Mutations in an antibody Fv against a Bacillales DUF2521 protein

The surface this antibody Fv covers on its target, a DUF2521 domain-containing protein from Bacillales, is built from helices, with acidic side chains scattered among aliphatic and aromatic patches. Nobody has measured binding here, and every structure and outcome is a computed prediction.

Target sequence: MGIVMDFREKQRHKQLDSERRALQDLSFTKIEESVHSYFDQYLALVPAAGATGKEMCAEYALESFLLGSSMGRFGFYGEEMGKAFERSKIEFYALLDDFFDFWLFWGSDQESLSELQDVCRKYLYSWWTEGFNASLKRWRLKLH

Starting Fv: VH: QVQLQESGPGLVKPSQTLSLTCSFSGHYESVSVMSFGWIRQPSGKGLEWLAYIYLLGEELYNPSLKSRLTISKDTSKNQVSLKITSVTAADTAVYFCARRGIRKLDYWGQGTLVTVSS VL: DIQMTQSTSSLSASVGDRVTITCRASQRIKNFLAWYQQKPGKAVKLLIYYASSLQSGVPSRFSGSGSGTDYTLTISSLQQEDFATYFCQQYSFPDYTFGQGTKLEIK

The predicted pose of the binder on its target:
Amino acid sequence: MGIVMDFREKQRHKQLDSERRALQDLSFTKIEESVHSYFDQYLALVPAAGATGKEMCAEYALESFLLGSSMGRFGFYGEEMGKAFERSKIEFYALLDDFFDFWLFWGSDQESLSELQDVCRKYLYSWWTEGFNASLKRWRLKLH
Amino acid sequence: QVQLQESGPGLVKPSQTLSLTCSFSGHYESVSVMSFGWIRQPSGKGLEWLAYIYLLGEELYNPSLKSRLTISKDTSKNQVSLKITSVTAADTAVYFCARRGIRKLDYWGQGTLVTVSS
Amino acid sequence: DIQMTQSTSSLSASVGDRVTITCRASQRIKNFLAWYQQKPGKAVKLLIYYASSLQSGVPSRFSGSGSGTDYTLTISSLQQEDFATYFCQQYSFPDYTFGQGTKLEIK
Repeated sequence: MGIVMDFREKQRHKQLDSERRALQDLSFTKIEESVHSYFDQYLALVPAAGATGKEMCAEYALESFLLGSSMGRFGFYGEEMGKAFERSKIEFYALLDDFFDFWLFWGSDQESLSELQDVCRKYLYSWWTEGFNASLKRWRLKLH
Repeated sequence: QVQLQESGPGLVKPSQTLSLTCSFSGHYESVSVMSFGWIRQPSGKGLEWLAYIYLLGEELYNPSLKSRLTISKDTSKNQVSLKITSVTAADTAVYFCARRGIRKLDYWGQGTLVTVSS
Repeated sequence: DIQMTQSTSSLSASVGDRVTITCRASQRIKNFLAWYQQKPGKAVKLLIYYASSLQSGVPSRFSGSGSGTDYTLTISSLQQEDFATYFCQQYSFPDYTFGQGTKLEIK
């Protein structure tokens, strides 16, 4: 009764195992450096965000990395990265919208919102790419 | 399956420190790569968030409980802990730990009852 | 901090009914809102996040809507397992607050 998992539970369990393996490739030092590189000037304008703002940026990097990692097998099967990205495009832009809404809430009086949105997109895409490449390497080494 | 399990003393005397732990079942994940929260619920009442510990280790506490709270991760034991100092009867509640996804609490433990009584 | 109000503390309904539970914030929260289901002796379950996004594994009969200060959880066709207490939560920084809950009971 509780011994055999149903299809949805088996798929969820498999997804969790894949996430765990992807996380082994992640450098939190690199995430923190990336947050500083992309967002120091914007975080400086929102002192109320403080350390919490940096943590939120790191969490979105993690989610984008996991999304990209989930696409690495398609690269292994021969798809170029741009085509693999299109498979996750809806999820990527939903993540970007959610991330940008965080900034709209914290920095509603910022003058360069279109520039900030583009910074957010580039930041998330850089982490999507890191995840994709890490996962692709894992597949090529048969460590998946 | 990721499961969270709270562990606490059950009964604590007033003015003492309440210590709670949250353990993972399963060997797939480390608390070092996750963000967590503690929430409590007094009998017949609503939910009250207590503290979060973020991915990079920053801590956020409910201001209404001020400096009485301490949250921490222990990667060697794969546990998250909460301490509440100087407890009173008002601290009697079911205490939950939860994994924090992006700005949401996506997996919760079943909770552990703590009673503060002399 | 931001107060969350669920004006109805208890609802009675029958299996098959369409049920609506409401939640109001004391100020705008830009859709940073989640809905949770709680049953006695069970782990609390996330249903909806970001006001309208369905959590993985949650049946499609659950949906969320709203914006600004007014948010709604809808169950389109109530099932026996849906009798529970439902909480909204705002997660705008710097605080995280819950509504007081709405208990959904069998009519």

Numbering runs sequentially along each chain. Binder residues carry VH or VL, and unmarked residues are the target's. At the start, CDR-H2 wraps its backbone around E55, CDR-H3 reaches the stretch from M56 to E63, and VL covers D101 to W106. Each round mutates the template, meaning the best design so far.

Round 1 makes VH Y54N, replacing a ring that lies against T52 and E55. Against the target, this form is predicted to perform far worse than the template. It has no reliable placement, so there are no new contacts to read, but asparagine is probably too small to supply the ring's packing.

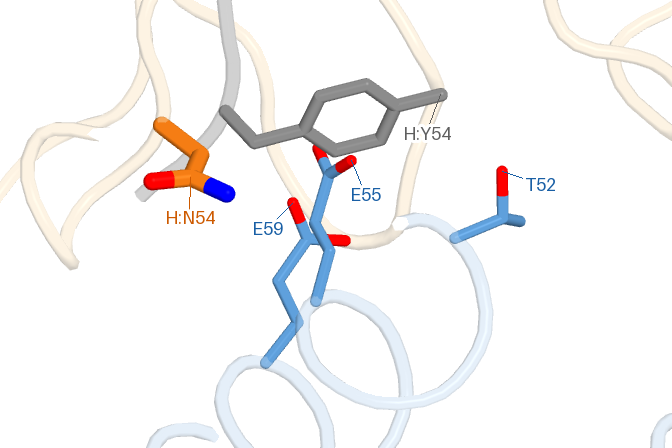
VH Y54N beside T52, E55 and E59, with the old side chain gray, the new one orange and target residues blue. Each close-up shows one of several predicted models, with close polar atoms joined by dashes; the discussion ignores those that don't recur across predictions.

Round 2 tries VH Y54T + VH E58R + VH R99K. Besides the tyrosine, this changes a glutamate that touches A51 and makes a backbone hydrogen bond to E55, and an arginine with no steady contact. With these mutations, the complex is expected to form far less readily. No dependable pose emerges. Losing the ring could be enough, given round 1.

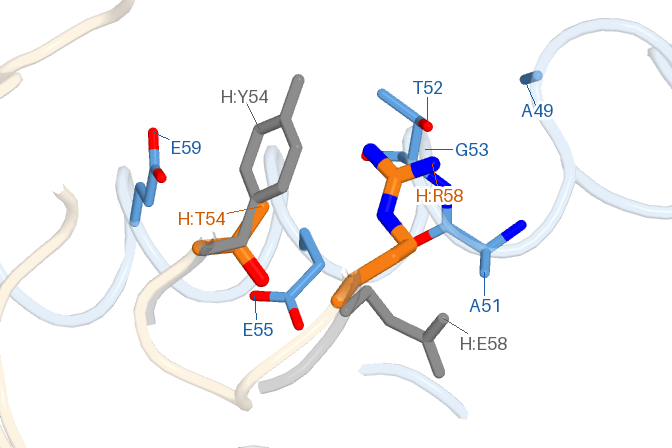
VH E58R and VH Y54T, overlaid on the template's pose, near A51, T52 and E55.

Round 3 is VH Y54F + VH L55S + VH G57D. All three original residues engage E55, and the leucine also sits among F28, A58, E59 and L62. The set appears to impair predicted binding severely, leaving the pose uncertain. I suspect the loss of leucine from a largely nonpolar site, though nothing isolates it.

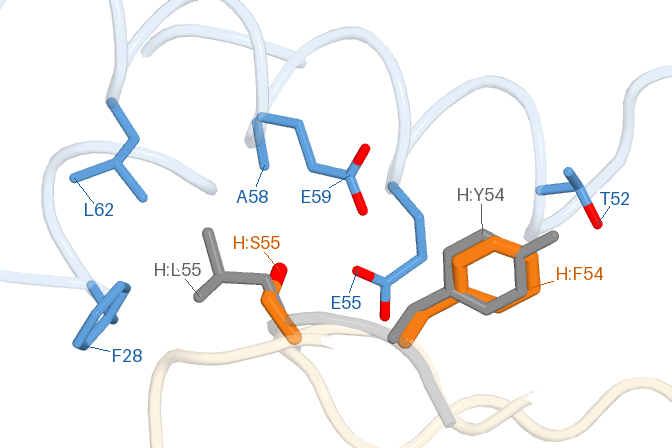
VH L55S and VH Y54F, overlaid on the template's pose, with F28, T52, E55 and L62.

Round 4 pairs VH L56H + VL S92F. The leucine rests on F28, K54, E55 and A58, and the serine on F105. This form is predicted to fare far worse than the template and cannot be placed with confidence. Histidine may be too polar for its site, or phenylalanine too bulky.

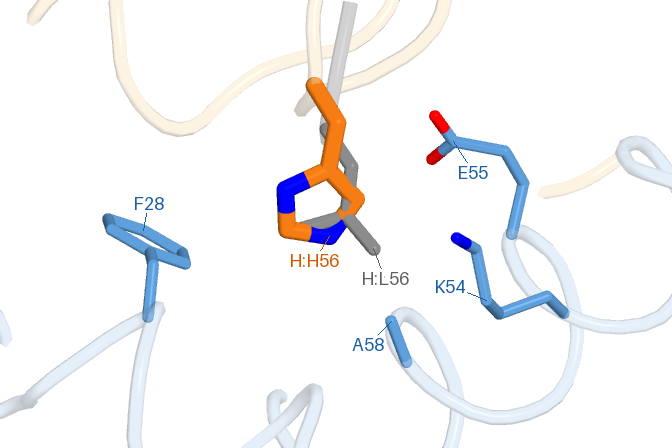
VH L56H, overlaid on the template's pose, among F28, K54, E55 and A58.

Round 5 makes VH L55K + VH Y107W, changing the leucine by F28 and L62 and a tyrosine that grazes R12. The modelled complex forms far less readily, with no settled geometry. Burying a charge at the leucine's site is a plausible cost, although the tryptophan may contribute.

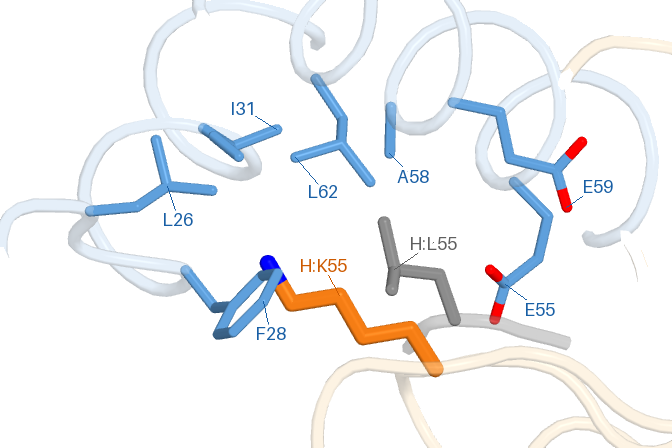
VH L55K, overlaid on the template's pose, near F28, A58, E59 and L62.

Round 6 tries VH L56F + VL F93Y. The leucine lies between F28 and K54, while the phenylalanine meets T52, F102 and W106. The pair appears to weaken computed binding greatly. Without a trustworthy pose, crowding by the new ring in CDR-H2 is only a guess.

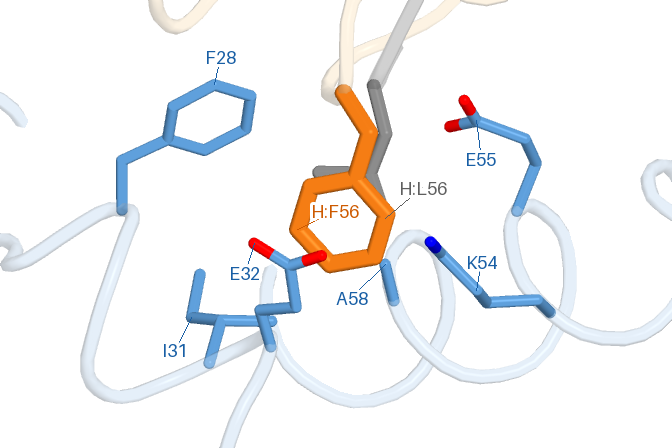
VH L56F with F28, E32, K54 and E55.

Round 7 makes VH H27F, where the histidine has no persistent contact. This form is predicted to perform on a par with the template, which remains the starting Fv. The new ring reaches L16 and VH I102 picks up E59, but these contacts seem to add little.

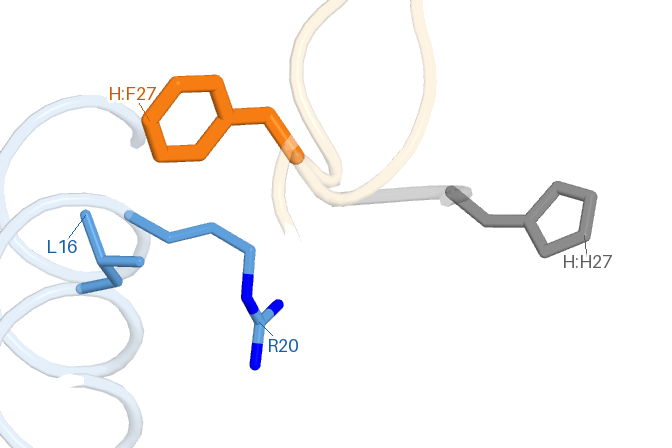
VH H27F near L16 and R20, with the template overlaid on the new pose.

Round 8 combines VH E29K + VH Y54W + VH R103V. The glutamate brushes R20, the tyrosine covers T52 and E55, and the arginine lies along M56 and F102 while hydrogen bonding to Y60. The complex is expected to form far less readily. Its arrangement is unresolved; an oversized tryptophan or the missing arginine could each be responsible.

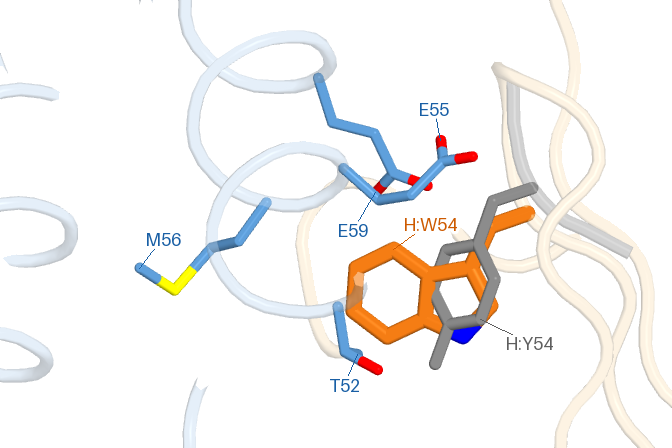
VH Y54W beside T52, E55, M56 and E59.

Round 9 tries VH E29Y + VH Y54F + VH L55S, at the glutamate near R20 and the two CDR-H2 residues spanning T52 to L62. Together they appear to impair modelled binding severely, and no convincing pose results. The two mutations shared with round 3 are the natural suspects, but they cannot be separated.

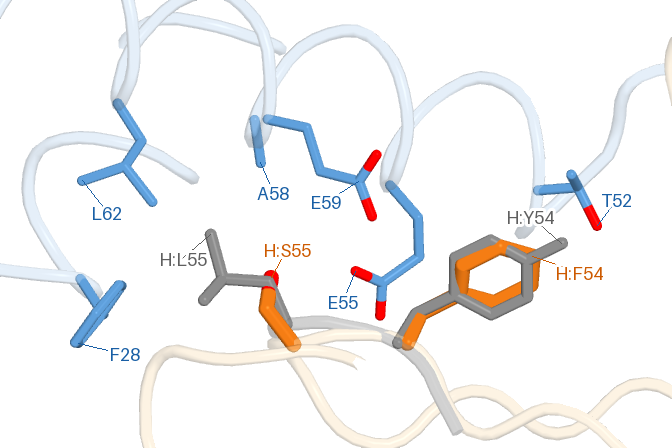
VH L55S and VH Y54F, overlaid on the template's pose, against F28, E55, E59 and L62.

Round 10 makes VH G101R + VL F32H. The glycine only skims E59, and the phenylalanine contacts D101, F102 and F105. This form is predicted to perform far better than the template and takes its place. The arginine makes salt bridges to E19 and E63. The histidine keeps D101 and F102 and hydrogen bonds to the side chain and backbone of D98, while VL F93 trades W106 for F105. Both mutations plausibly give acidic groups a partner, so neither gets sole credit.

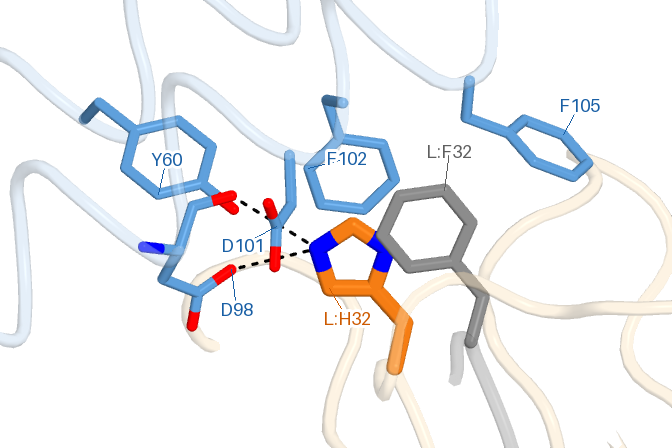
VL F32H among Y60, D98, D101, F102 and F105.

Round 11 is VH G57E + VH E58S + VL K30N. Both VH positions bond to E55 through their backbones, the glutamate also touches A51, and the lysine lies on L104 and F105. The complex is expected to form about as readily, so the template stays. The backbone bonds survive and serine adds a hydrogen bond to E55, while asparagine keeps only F105. VL H32 and VH R103 shed some contacts, perhaps offsetting the gain.

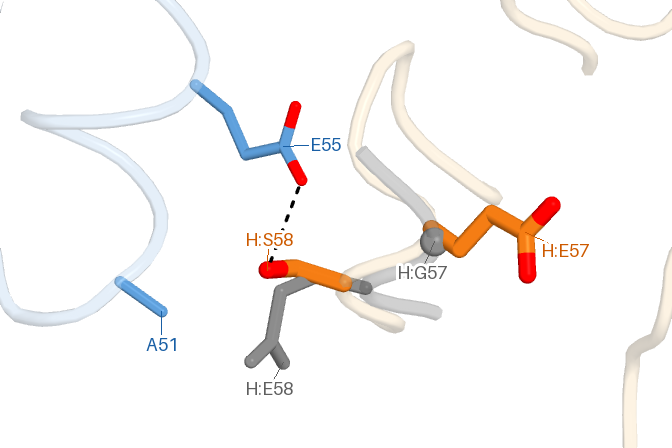
VH E58S and VH G57E next to A51 and E55.

Round 12 makes VH E29F, at a glutamate now resting against R20. The mutation appears to improve predicted binding and joins the template. The phenylalanine settles on L16, and neighbouring VH Y28 gains packing with H13 and L16 and a hydrogen bond to H13. A better covered nonpolar patch probably outweighs the contacts VL loses at F105 and W106.

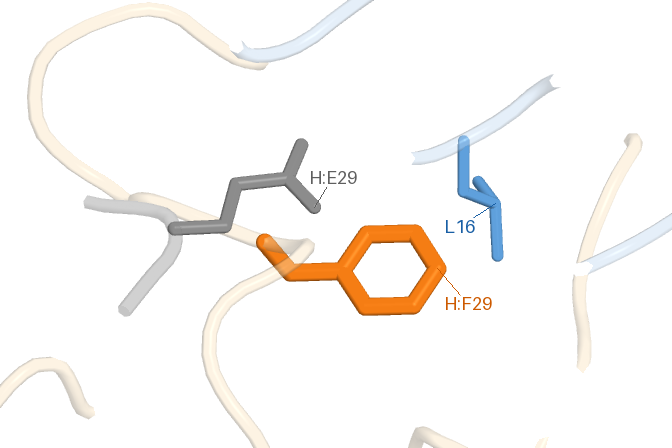
VH E29F at L16, with the template overlaid on the new pose.

Round 13 tries VH Y28S + VH L55T + VL F93R. The tyrosine covers H13, L16 and D17; the leucine F28, E59 and L62; and the phenylalanine T52, F102 and W106. This form is predicted to perform far worse than the template. Serine merely grazes R20, threonine keeps only F28 and the backbone bond to E55, and arginine shifts to F105. Thinner packing at all three sites is the likely cause, despite a new salt bridge from VL K30 to D101.

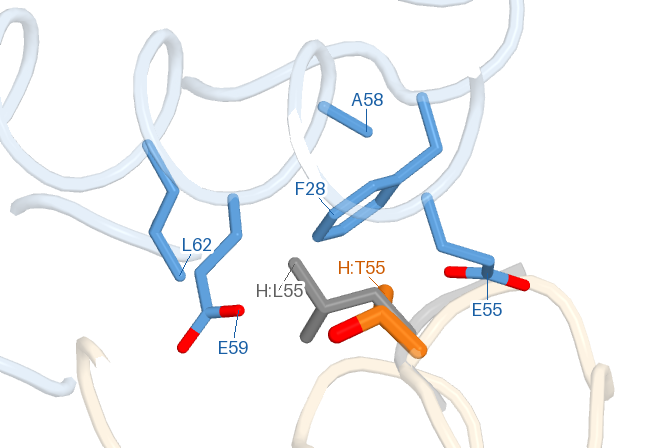
VH L55T with F28, E55, A58, E59 and L62.

Round 14 makes VH V33Y, where valine touches L23 and F28. The modelled complex forms about as readily, and the valine stays. Tyrosine holds L23 but gives up F28, while VL F93 regains F105, which looks like an even trade.

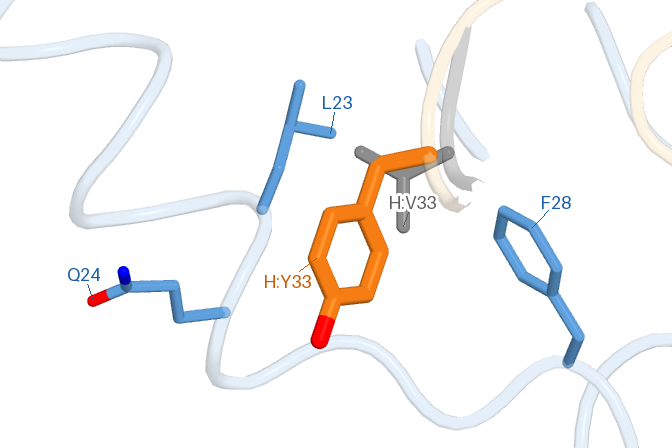
VH V33Y beside L23, Q24 and F28.

Round 15 combines VH E58N + VH I102D + VL F93Y. The glutamate sits by A51 and E55, the isoleucine on Y60 and E63, and the phenylalanine against T52, F102 and W106. The set appears to improve computed binding and is kept. Asparagine adds a hydrogen bond to E55 and removes a negative charge beside it. Tyrosine moves to F105, VL P94 picks up W106, and VL K30 bridges to D101, though VH Y54 loses T52. Aspartate lands near the like charges of E63 and D98, so its contacts do not explain the gain, and the other mutations may be compensating.

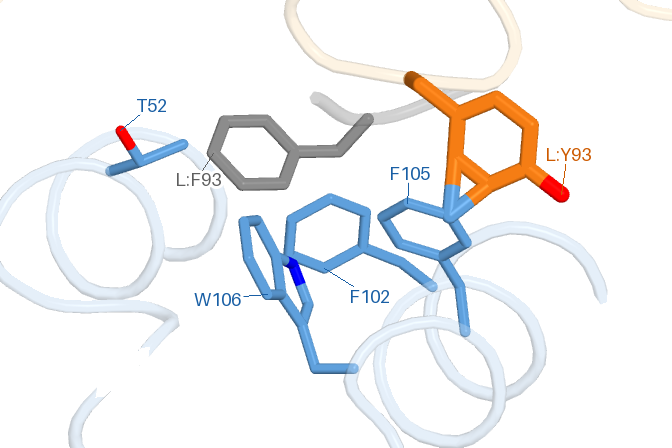
VL F93Y with T52, F102, F105 and W106.

The best design overall is this one, carrying VH E29F + VH E58N + VH G101R + VH I102D + VL F32H + VL F93Y. Its interface is confidently modelled, and it is predicted to bind far better than the start.

Final Fv: VH: QVQLQESGPGLVKPSQTLSLTCSFSGHYFSVSVMSFGWIRQPSGKGLEWLAYIYLLGNELYNPSLKSRLTISKDTSKNQVSLKITSVTAADTAVYFCARRRDRKLDYWGQGTLVTVSS VL: DIQMTQSTSSLSASVGDRVTITCRASQRIKNHLAWYQQKPGKAVKLLIYYASSLQSGVPSRFSGSGSGTDYTLTISSLQQEDFATYFCQQYSYPDYTFGQGTKLEIK

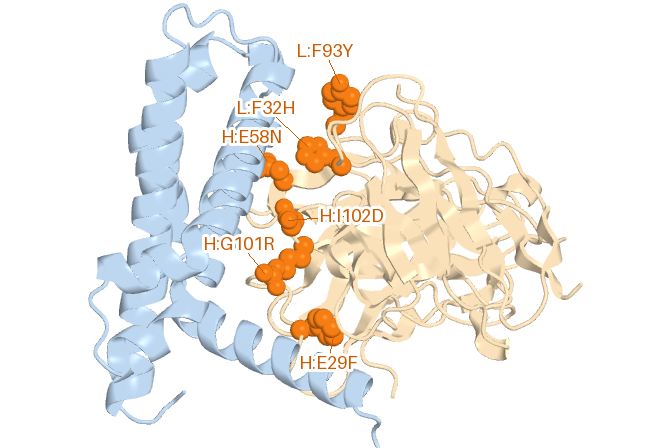
The whole final complex, with the target pale blue, the binder pale orange and side chains that differ from the start as orange spheres.

The predictions favor a binder whose CDR-H2 backbone grips E55, with VH Y54 alongside and leucines at VH 55 and VH 56 against F28. Every variant that alters one of those three fares far worse, although only the tyrosine is tested alone. VH 57 and VH 58 are more permissive, and a neutral hydrogen bonding side chain seems to suit the latter.

Around that core, they favor arginines at VH 99, VH 100, VH 101 and VH 103 facing E19, E59, E63 and D98, and aromatic rings at VH 28 and VH 29 over L16. On the other flank, the preferred design offers a polar VL H32 to D98, VL K30 to D101, and VL Y93 and VL P94 to F105 and W106. They argue against shrinking, charging or enlarging the CDR-H2 packing residues, and show no advantage for phenylalanine at VH 27 or tyrosine at VH 33.